# Mutations in a minibinder against chemotaxis protein CheW

Target, bacterial chemotaxis protein CheW: MDAAIDDLLRGPAQAALELEPAQCLTLAAAAEIFAIDTQCVREIIEYSQVTRVPMMPDFICGVINLRGAVVPVIDLQARFGKGRASLGQRTCIVILEVAGEQESQVLGLVVDSVNEVIEIESADIKPAPVIGNRIRADFIRGMVKVRGQFLTLLQMDRVLCVSEIVALVH

Starting binder: SAKALRDELRALLDEGEEEGLEYDEDVQNAVDILFNFLDNKPAAERTSRLFLIFLIKIIKAILIVARARQ

Structure prediction before any mutation:
């Protein structure tokens, strides 16, 4: 088969294969289960050794040393305006790479627990309700149904928007 | 600027050293990690200026409170 013909035939088909169903990580925060896109998840670590920061918005927990890098850590419950999360045995830090204006940034997200990875189709993401959302509308990418339950799919580049967060820090 | 904030933070550390201040291990670790990162120019240059300012402000706040407790 001609190599040029192979390239042509693979282009559209390869692009379709690269659009495989999205994977989401489910996690607990603020007495609710949320979903986040796994593409931004780098790793998940146990909560420990967060150097606390005073005189900051309550959702800024502090920093950790992640293999020689300073990584700021954000409390997801507090980011929703729900006060600081209670730390427990299942508390985790989810390490996320979030798109910035010029380059991606690495932040840690404190959650009450991580649960599972699920696969979803983009067509199965439903719009969030216009009214009744308990968190900022721009934090919500949509709703996904998992085993008969609707979960909020978060928009992590808004939840962890560095330019917004820095503007809140004096 | 990130440079101005870094210089301010360095000055604060130098003042503490001249005064004989000793910080808790977790505070000292956070300061050491930040300066090691900032002194690694390739890594620091790959990091947005806004994010560097964020990191420096966080460590500065930690240090200010730790110093006041002395």
């Amino acid at each position: 088969m001609d190599a040029a013909i192979d390239d042509l035939l693979r282009g559209p088909a390869q692009a379709a294969l690269e659009l495989e169903p999205a994977q989401c990580l489910t996690l607990a925060a603020a007495a609710e289960i949320f979903a986040i896109d796994t593409q931004c998840v780098r790793e998940i670590i146990e909560y420990s050794q967060v150097t606390r920061v005073p005189m900051m918005p309550d959702f800024i927990c502090g920093v950790i040393n992640l293999r020689g890098a300073v990584v700021p850590v954000i409390d997801l419950q507090a980011r929703f305006g729900k006060g600081r999360a209670s730390l427990g045995q299942r508390t985790c830090i989810v390490i996320l790479e979030v798109a910035g204006e010029q380059e991606s940034q690495v932040l840690g997200l404190v959650v009450d627990s991580v649960n599972e990875v699920i696969e979803i189709e983009s067509a199965d993401i439903k719009p969030a309700p216009v009214i009744g959302n308990r968190i900022r509308a721009d934090f919500i990418r949509g709703m996904v149904k998992v085993r008969g339950q609707f979960l909020t799919l978060l928009q992590m580049d808004r939840v962890l928007c560095v330019s917004e967060i820095v503007a809140l820090v004096h | 600027s990130a440079k101005a904030l870094r210089d301010e933070l360095r000055a604060l550390l130098d003042e503490g050293e001249e005064e004989g201040l000793e910080y808790d291990e977790d505070v000292q670790n956070a300061v050491d990690i930040l300066f090691n990162f900032l002194d690694n120019k390739p890594a620091a240059e790959r990091t947005s200026r806004l994010f560097l300012i964020f990191l420096i402000k966080i460590i500065k706040a930690i240090l200010i409170v730790a110093r006041a407790r002395q």

All structures and outcomes were computed predictions, and none was measured in a laboratory.

(1) The first candidate changed binder aspartate 26 to leucine, leucine 50 to alanine and phenylalanine 51 to isoleucine. Asp26 had grazed target Thr51, Leu50 had rested on target Ser163 and Val166, and Phe51 had met target Pro72, Gln105, Leu107 and Val162. Predicted binding weakened relative to the starting design. No reliable pose emerged, but shrinking two adjacent hydrophobic side chains may have cost packing.

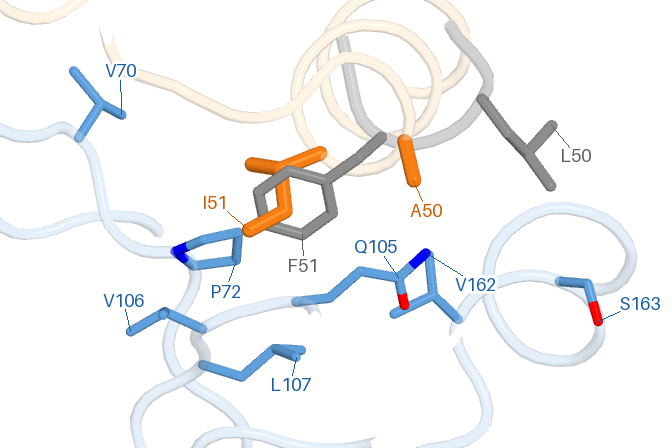
Binder phenylalanine 51 to isoleucine and leucine 50 to alanine near target Pro72, Leu107 and Val162, with old side chains gray, new ones orange and target residues blue. In every panel, a dashed line is a polar contact in that particular model; the text counts only contacts that most of the models share.

(2) Binder aspartate 26 was changed to threonine and isoleucine 62 to glutamine. Asp26 had lain at the edge of target Thr51, while Ile62 had packed against target Thr51 and Val53. The candidate was expected to bind less tightly than the starting design. Its placement was uncertain, although a polar amide may have been a poor partner for the target valine.

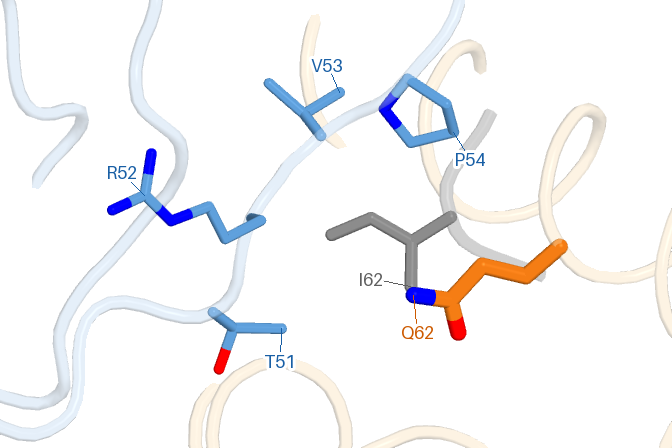
Binder isoleucine 62 to glutamine, overlaid on the earlier pose, near target Thr51 and Val53.

(3) This candidate changed binder leucine 55 to phenylalanine and isoleucine 58 to valine. Leu55 had contacted target Val70 and Pro72, and Ile58 target Val53, Met56 and Val63. The pair produced looser predicted binding than the starting design. Without a dependable pose, the contacts could not show which mutation was responsible.

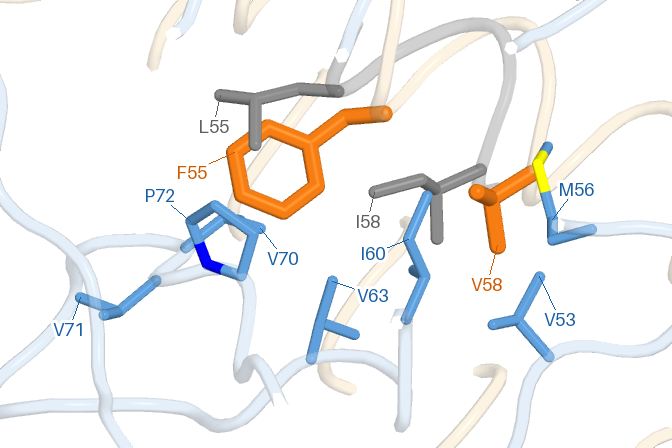
Binder isoleucine 58 to valine and leucine 55 to phenylalanine, overlaid on the earlier pose, near target Val53, Met56 and Val70.

(4) Binder leucine 34 was changed to phenylalanine, phenylalanine 51 to leucine and isoleucine 58 to valine. Leu34 had brushed target Val70, while Phe51 and Ile58 had covered the hydrophobic patches around target Leu107 and Val53, respectively. Modelled binding weakened relative to the starting design. The new contacts were unresolved, but the smaller residues at 51 and 58 may have covered those patches less fully.

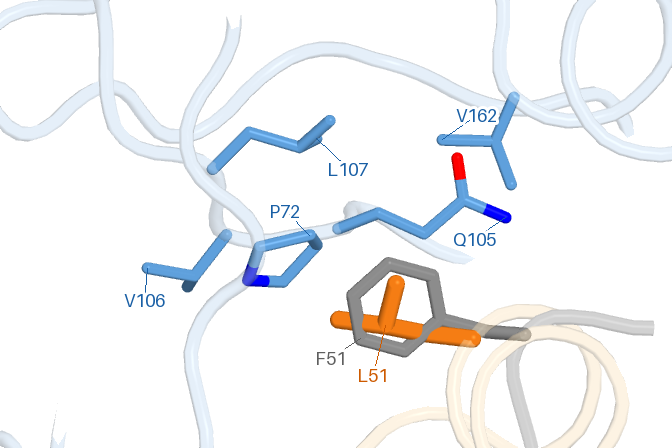
Binder phenylalanine 51 to leucine near target Pro72, Leu107 and Val162.

(5) This candidate changed binder serine 48 to asparagine, leucine 55 to phenylalanine and alanine 61 to asparagine. Ser48, in a loop, had hydrogen-bonded to target Gln105. In the following helix, Leu55 had met target Val70 and Pro72, and Ala61 had scarcely reached target Val53, Pro54 and Met56. The candidate was expected to bind far more tightly than the starting design and became the best design so far, with all three mutations carried forward. In a shifted pose, Asn48 lay against target Gln105, Phe55 rested on target Val70, and Asn61 packed against target Met55 and hydrogen-bonded to its backbone. That bond, which an alanine side chain cannot make, plausibly helped, although no mutation was tested alone.

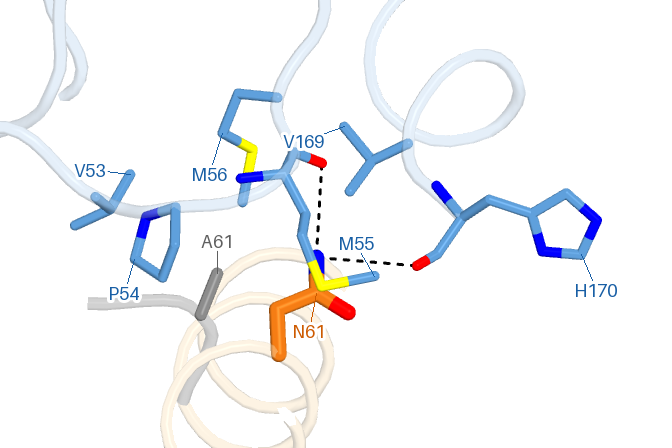
Binder alanine 61 to asparagine near target Pro54, Met55 and Met56.

(6) Binder phenylalanine 51 was changed to leucine, phenylalanine 54 to alanine and asparagine 61 to isoleucine. Phe51 had covered the patch around target Leu107, Phe54 had contacted target Ile60, Pro72, Val166 and Val169, and Asn61 had bonded to target Met55. The mutations produced much looser predicted binding than the best design so far. No pose was trustworthy, but removing two aromatic rings and a hydrogen-bond donor probably stripped away much of the interface.

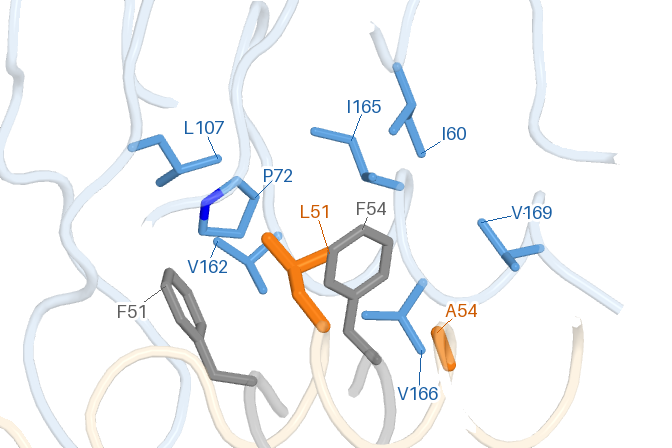
Binder phenylalanine 51 to leucine and phenylalanine 54 to alanine near target Ile60, Pro72 and Val166.

(7) This candidate changed binder phenylalanine 51 to asparagine and isoleucine 58 to valine. Phe51 had touched target Pro72, Gln105, Val106, Leu107 and Val162, and Ile58 target Val53 and Met56. Predicted binding weakened greatly relative to the best design so far. The pose shifted, with Asn51 touching target Pro72 and bonding to the target Val106 backbone, and Val58 retaining only target Met56. The added hydrogen bond apparently could not offset the lost hydrophobic packing.

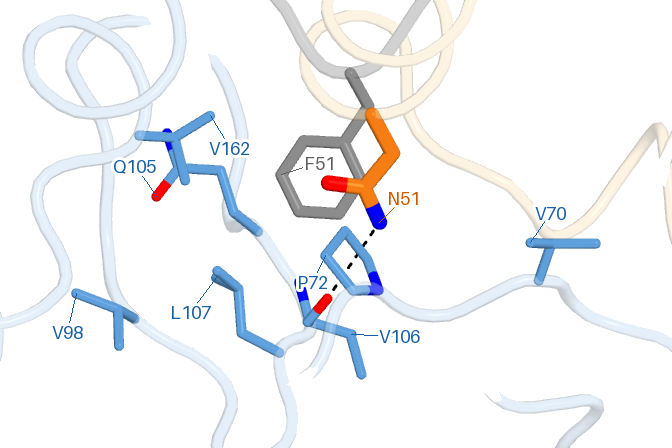
Binder phenylalanine 51 to asparagine near target Pro72, Val106 and Leu107.

(8) Binder phenylalanine 51 was changed to glutamine, isoleucine 58 to methionine and asparagine 61 to methionine. Their target partners had included Leu107, Val53 and Met55, respectively. The candidate was expected to bind far less tightly than the best design so far. It could not be placed reliably. Flexible side chains may have fitted the hydrophobic patches poorly, and methionine could not donate the hydrogen bond of binder Asn61.

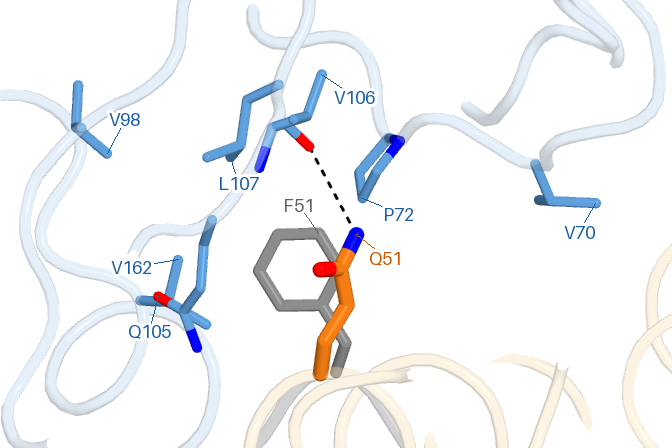
Binder phenylalanine 51 to glutamine near target Pro72, Leu107 and Val162.

(9) This candidate changed binder asparagine 48 to serine and isoleucine 58 to valine. Asn48 had lain against target Gln105, and Ile58 against target Val53 and Met56. The pair produced much looser predicted binding than the best design so far. Ser48 touched target Glu103 instead, and Val58 again lost target Val53. Valine, one carbon smaller, may have been too short to span the patch, although the serine could also have contributed.

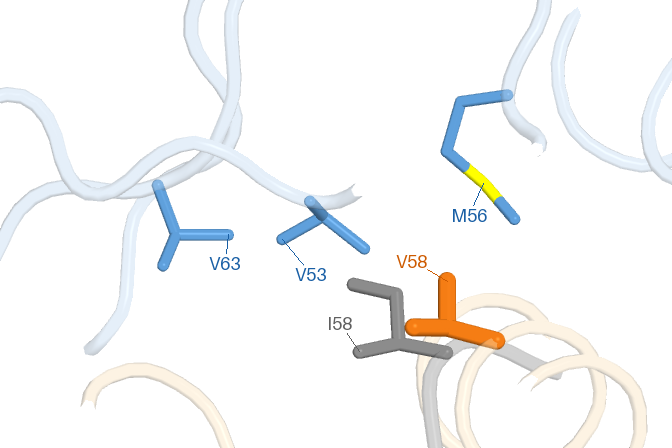
Binder isoleucine 58 to valine near target Val53, Met56 and Val63.

(10) Binder asparagine 48 was changed to serine and asparagine 61 to leucine. Asn48 had contacted target Gln105, and Asn61 had bonded to the target Met55 backbone. Computed binding weakened sharply relative to the best design so far. The pose was uncertain, but leucine resembles asparagine in size and lacks its amide, so loss of the hydrogen bond was a plausible contributor.

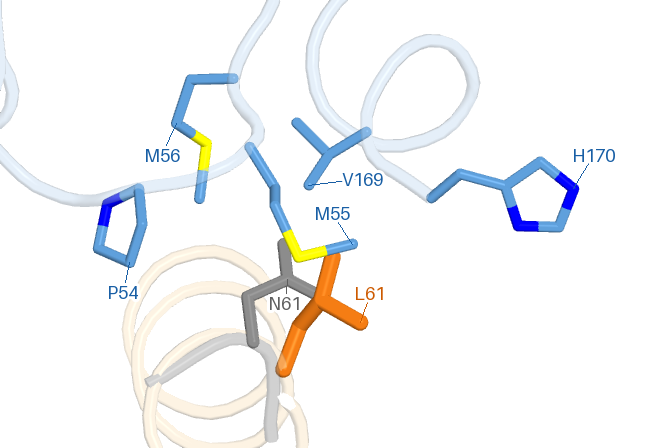
Binder asparagine 61 to leucine, overlaid on the earlier pose, near target Pro54 and Met55.

(11) This candidate changed binder leucine 34 to phenylalanine, asparagine 48 to serine and isoleucine 58 to valine. Leu34 had grazed target Val70, Asn48 had met target Gln105, and Ile58 target Val53 and Met56. It was expected to bind far less tightly than the best design so far. No dependable pose emerged, and the larger residue at 34 evidently did not rescue the two mutations shared with candidate 9.

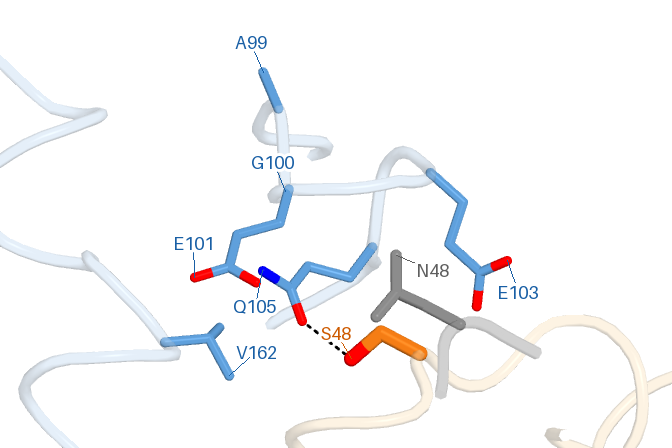
Binder asparagine 48 to serine near target Glu101, Glu103 and Gln105.

(12) Binder asparagine 48 was changed to glutamine and phenylalanine 51 to histidine. Both had touched target Gln105, with Phe51 also reaching the patch around target Leu107 and Val162. The pair produced much looser predicted binding than the best design so far. Gln48 found no lasting partner, while His51 bonded to the backbones of target Val70 and Val106 and packed against target Pro72 and Val106. As with asparagine at 51, polar bonds seemed a poor exchange for hydrophobic contact.

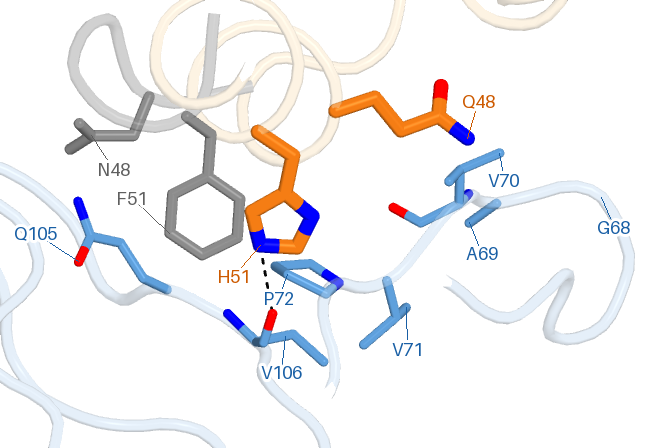
Binder phenylalanine 51 to histidine and asparagine 48 to glutamine near target Val70, Pro72 and Val106.

(13) This candidate changed binder asparagine 48 to serine, phenylalanine 51 to leucine and asparagine 61 to aspartate. Their target partners had included Gln105, Leu107 and Met55, respectively. Predicted binding weakened relative to the best design so far. Ser48 touched target Glu103 and Gln105, Leu51 kept only target Pro72 and Gln105, and Asp61 met target Met55 without the hydrogen bond. The decline was smaller than in candidates 9 and 10, suggesting that Ser48 alone did not explain their large losses.

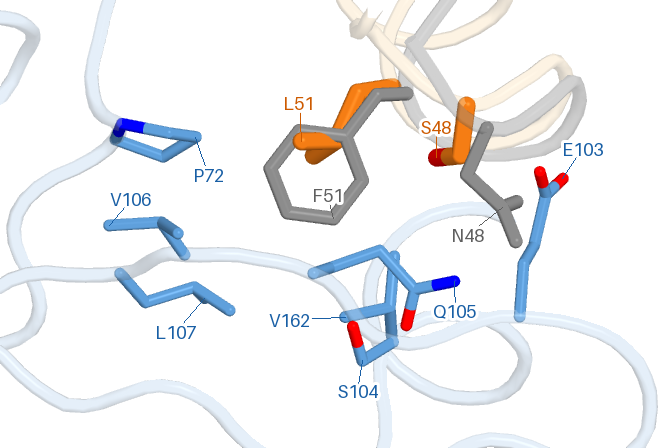
Binder phenylalanine 51 to leucine and asparagine 48 to serine near target Pro72, Glu103 and Gln105.

(14) Binder asparagine 40 was changed to tyrosine and asparagine 48 to aspartate. Both lay in loops, where Asn40 had brushed target Arg67 and Gly68, and Asn48 had contacted target Gln105. The candidate was expected to bind more tightly than the best design so far and replaced it, with both mutations carried forward. Tyr40 rested on target Gly68, Asp48 hydrogen-bonded to the backbone of target Glu101, Gln102 and Glu103, and binder Arg49 gained a salt bridge to target Glu101. Carboxylates readily accept bonds from backbone NH groups, which may have outweighed repulsion between Asp48 and that glutamate. The contributions of the two mutations were not separated.

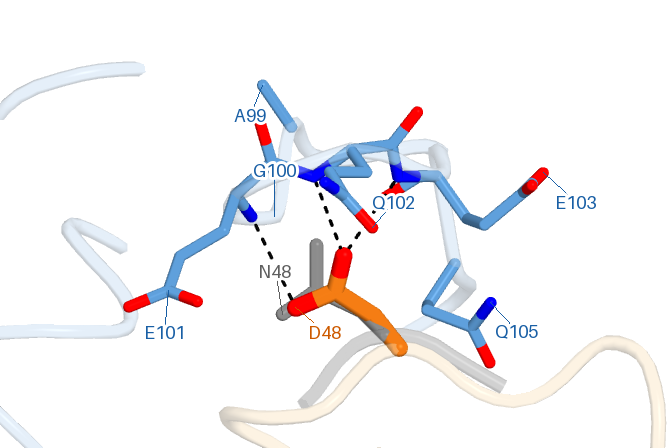
Binder asparagine 48 to aspartate near target Glu101, Gln102 and Glu103.

(15) This candidate changed binder tyrosine 40 to asparagine, aspartate 48 to serine and leucine 50 to glycine. Tyr40 had met target Gly68, Asp48 had held the target Glu101 loop, and Leu50 had touched target Gly100, Glu101, Val162 and Ser163. The mutations produced much looser predicted binding than the best design so far. Asn40 had no stable partner, Ser48 touched target Glu103 and bonded to target Gln105, and Gly50 made only glancing contact. The salt bridge from binder Arg49 also disappeared, so release of the target loop probably contributed.

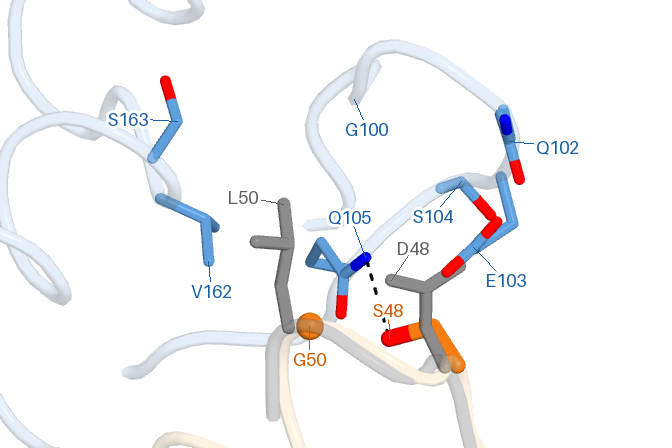
Binder aspartate 48 to serine and leucine 50 to glycine near target Glu103, Gln105 and Val162.

(16) Binder arginine 49 was changed to glutamate and phenylalanine 51 to asparagine. Arg49 had paired with target Glu101, and Phe51 had contacted target Pro72, Val98, Gln105, Leu107 and Val162. Modelled binding weakened greatly relative to the best design so far. No reliable pose was obtained, but charge reversal beside an acidic loop and loss of the ring were both plausible causes.

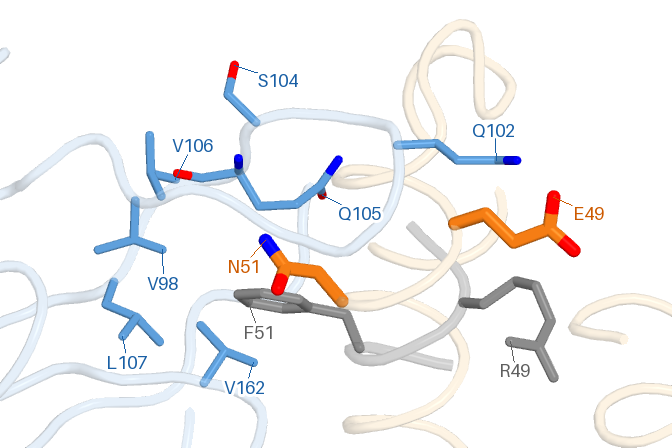
Binder phenylalanine 51 to asparagine and arginine 49 to glutamate, overlaid on the earlier pose, near target Val98, Gln102 and Leu107.

(17) This candidate changed binder leucine 34 to phenylalanine, leucine 50 to glycine and phenylalanine 51 to asparagine. Leu34 had grazed target Val70, while Leu50 and Phe51 had shared the surface around target Val162. It was expected to bind far less tightly than the best design so far. In a different pose, Phe34 had no lasting contact, Gly50 skimmed target Glu103 to Gln105, and Asn51 bonded to the backbones of target Val70 and Val106. Losing two hydrophobic anchors probably let the binder move.

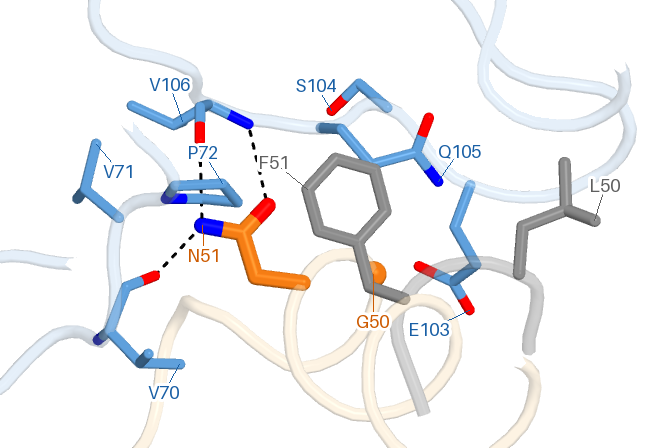
Binder phenylalanine 51 to asparagine and leucine 50 to glycine near target Val70, Gln105 and Val106.

(18) Binder arginine 49 was changed to lysine, leucine 50 to alanine and phenylalanine 51 to aspartate. Arg49 and Leu50 had both contacted target Glu101, and Phe51 had covered the patch around target Leu107. The mutations produced much looser predicted binding than the best design so far. The pose was unresolved. Lysine preserved the positive charge, so the smaller residue at 50 and a carboxylate facing a hydrophobic surface were the likelier causes.

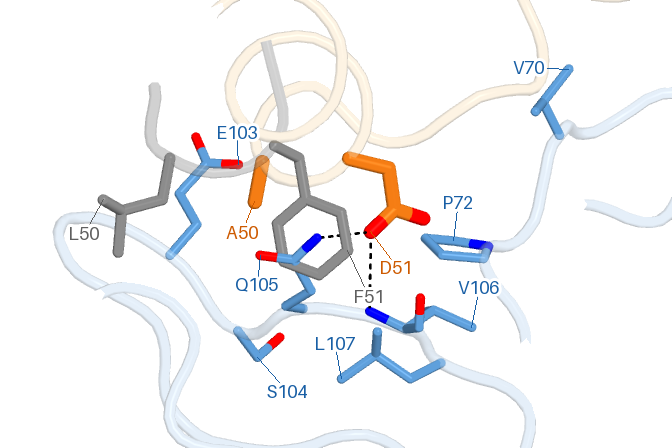
Binder phenylalanine 51 to aspartate and leucine 50 to alanine near target Pro72, Gln105 and Leu107.

The best design overall was candidate 14: SAKALRDELRALLDEGEEEGLEYDEDVQNAVDILFNFLDYKPAAERTDRLFLIFFIKIIKNILIVARARQ

It differed from the starting binder by asparagine 40 to tyrosine, serine 48 to aspartate, leucine 55 to phenylalanine and alanine 61 to asparagine. Its interface was confidently modelled, and its predicted binding was far tighter than at the start.

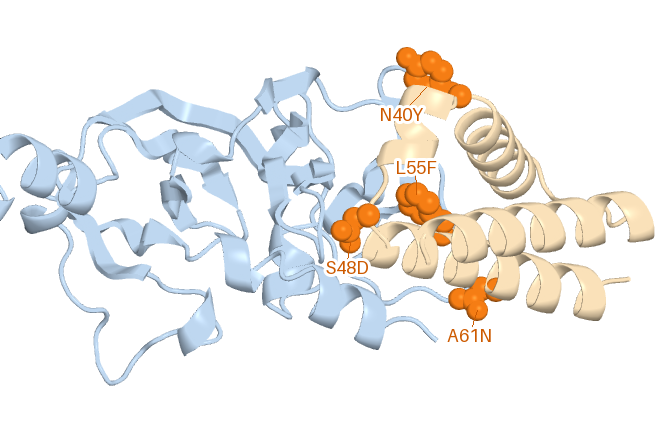
The final complex, with the target pale blue, the binder pale orange and side chains that differ from the start shown as orange spheres.

Against CheW, the predictions favored a binder helix with large hydrophobic side chains: Leu50 by target Val162, Phe51 on target Pro72, Val98 and Leu107, Phe54 by target Ile60 and Val166, Phe55 on target Val70, and Ile58 across target Val53 and Met56. Around this core they favored polar groups that engaged the target backbone, namely binder Asp48 at the Glu101 to Glu103 loop and binder Asn61 at Met55, together with binder Arg49 opposite target Glu101 and binder Tyr40 on target Gly68. They disfavored designs with smaller or polar residues at binder position 51, truncation at 50 or 54, valine at 58, glutamine at 62, or loss of the hydrogen-bond donor at 61. Because every candidate combined mutations, these preferences for individual positions remained inferences.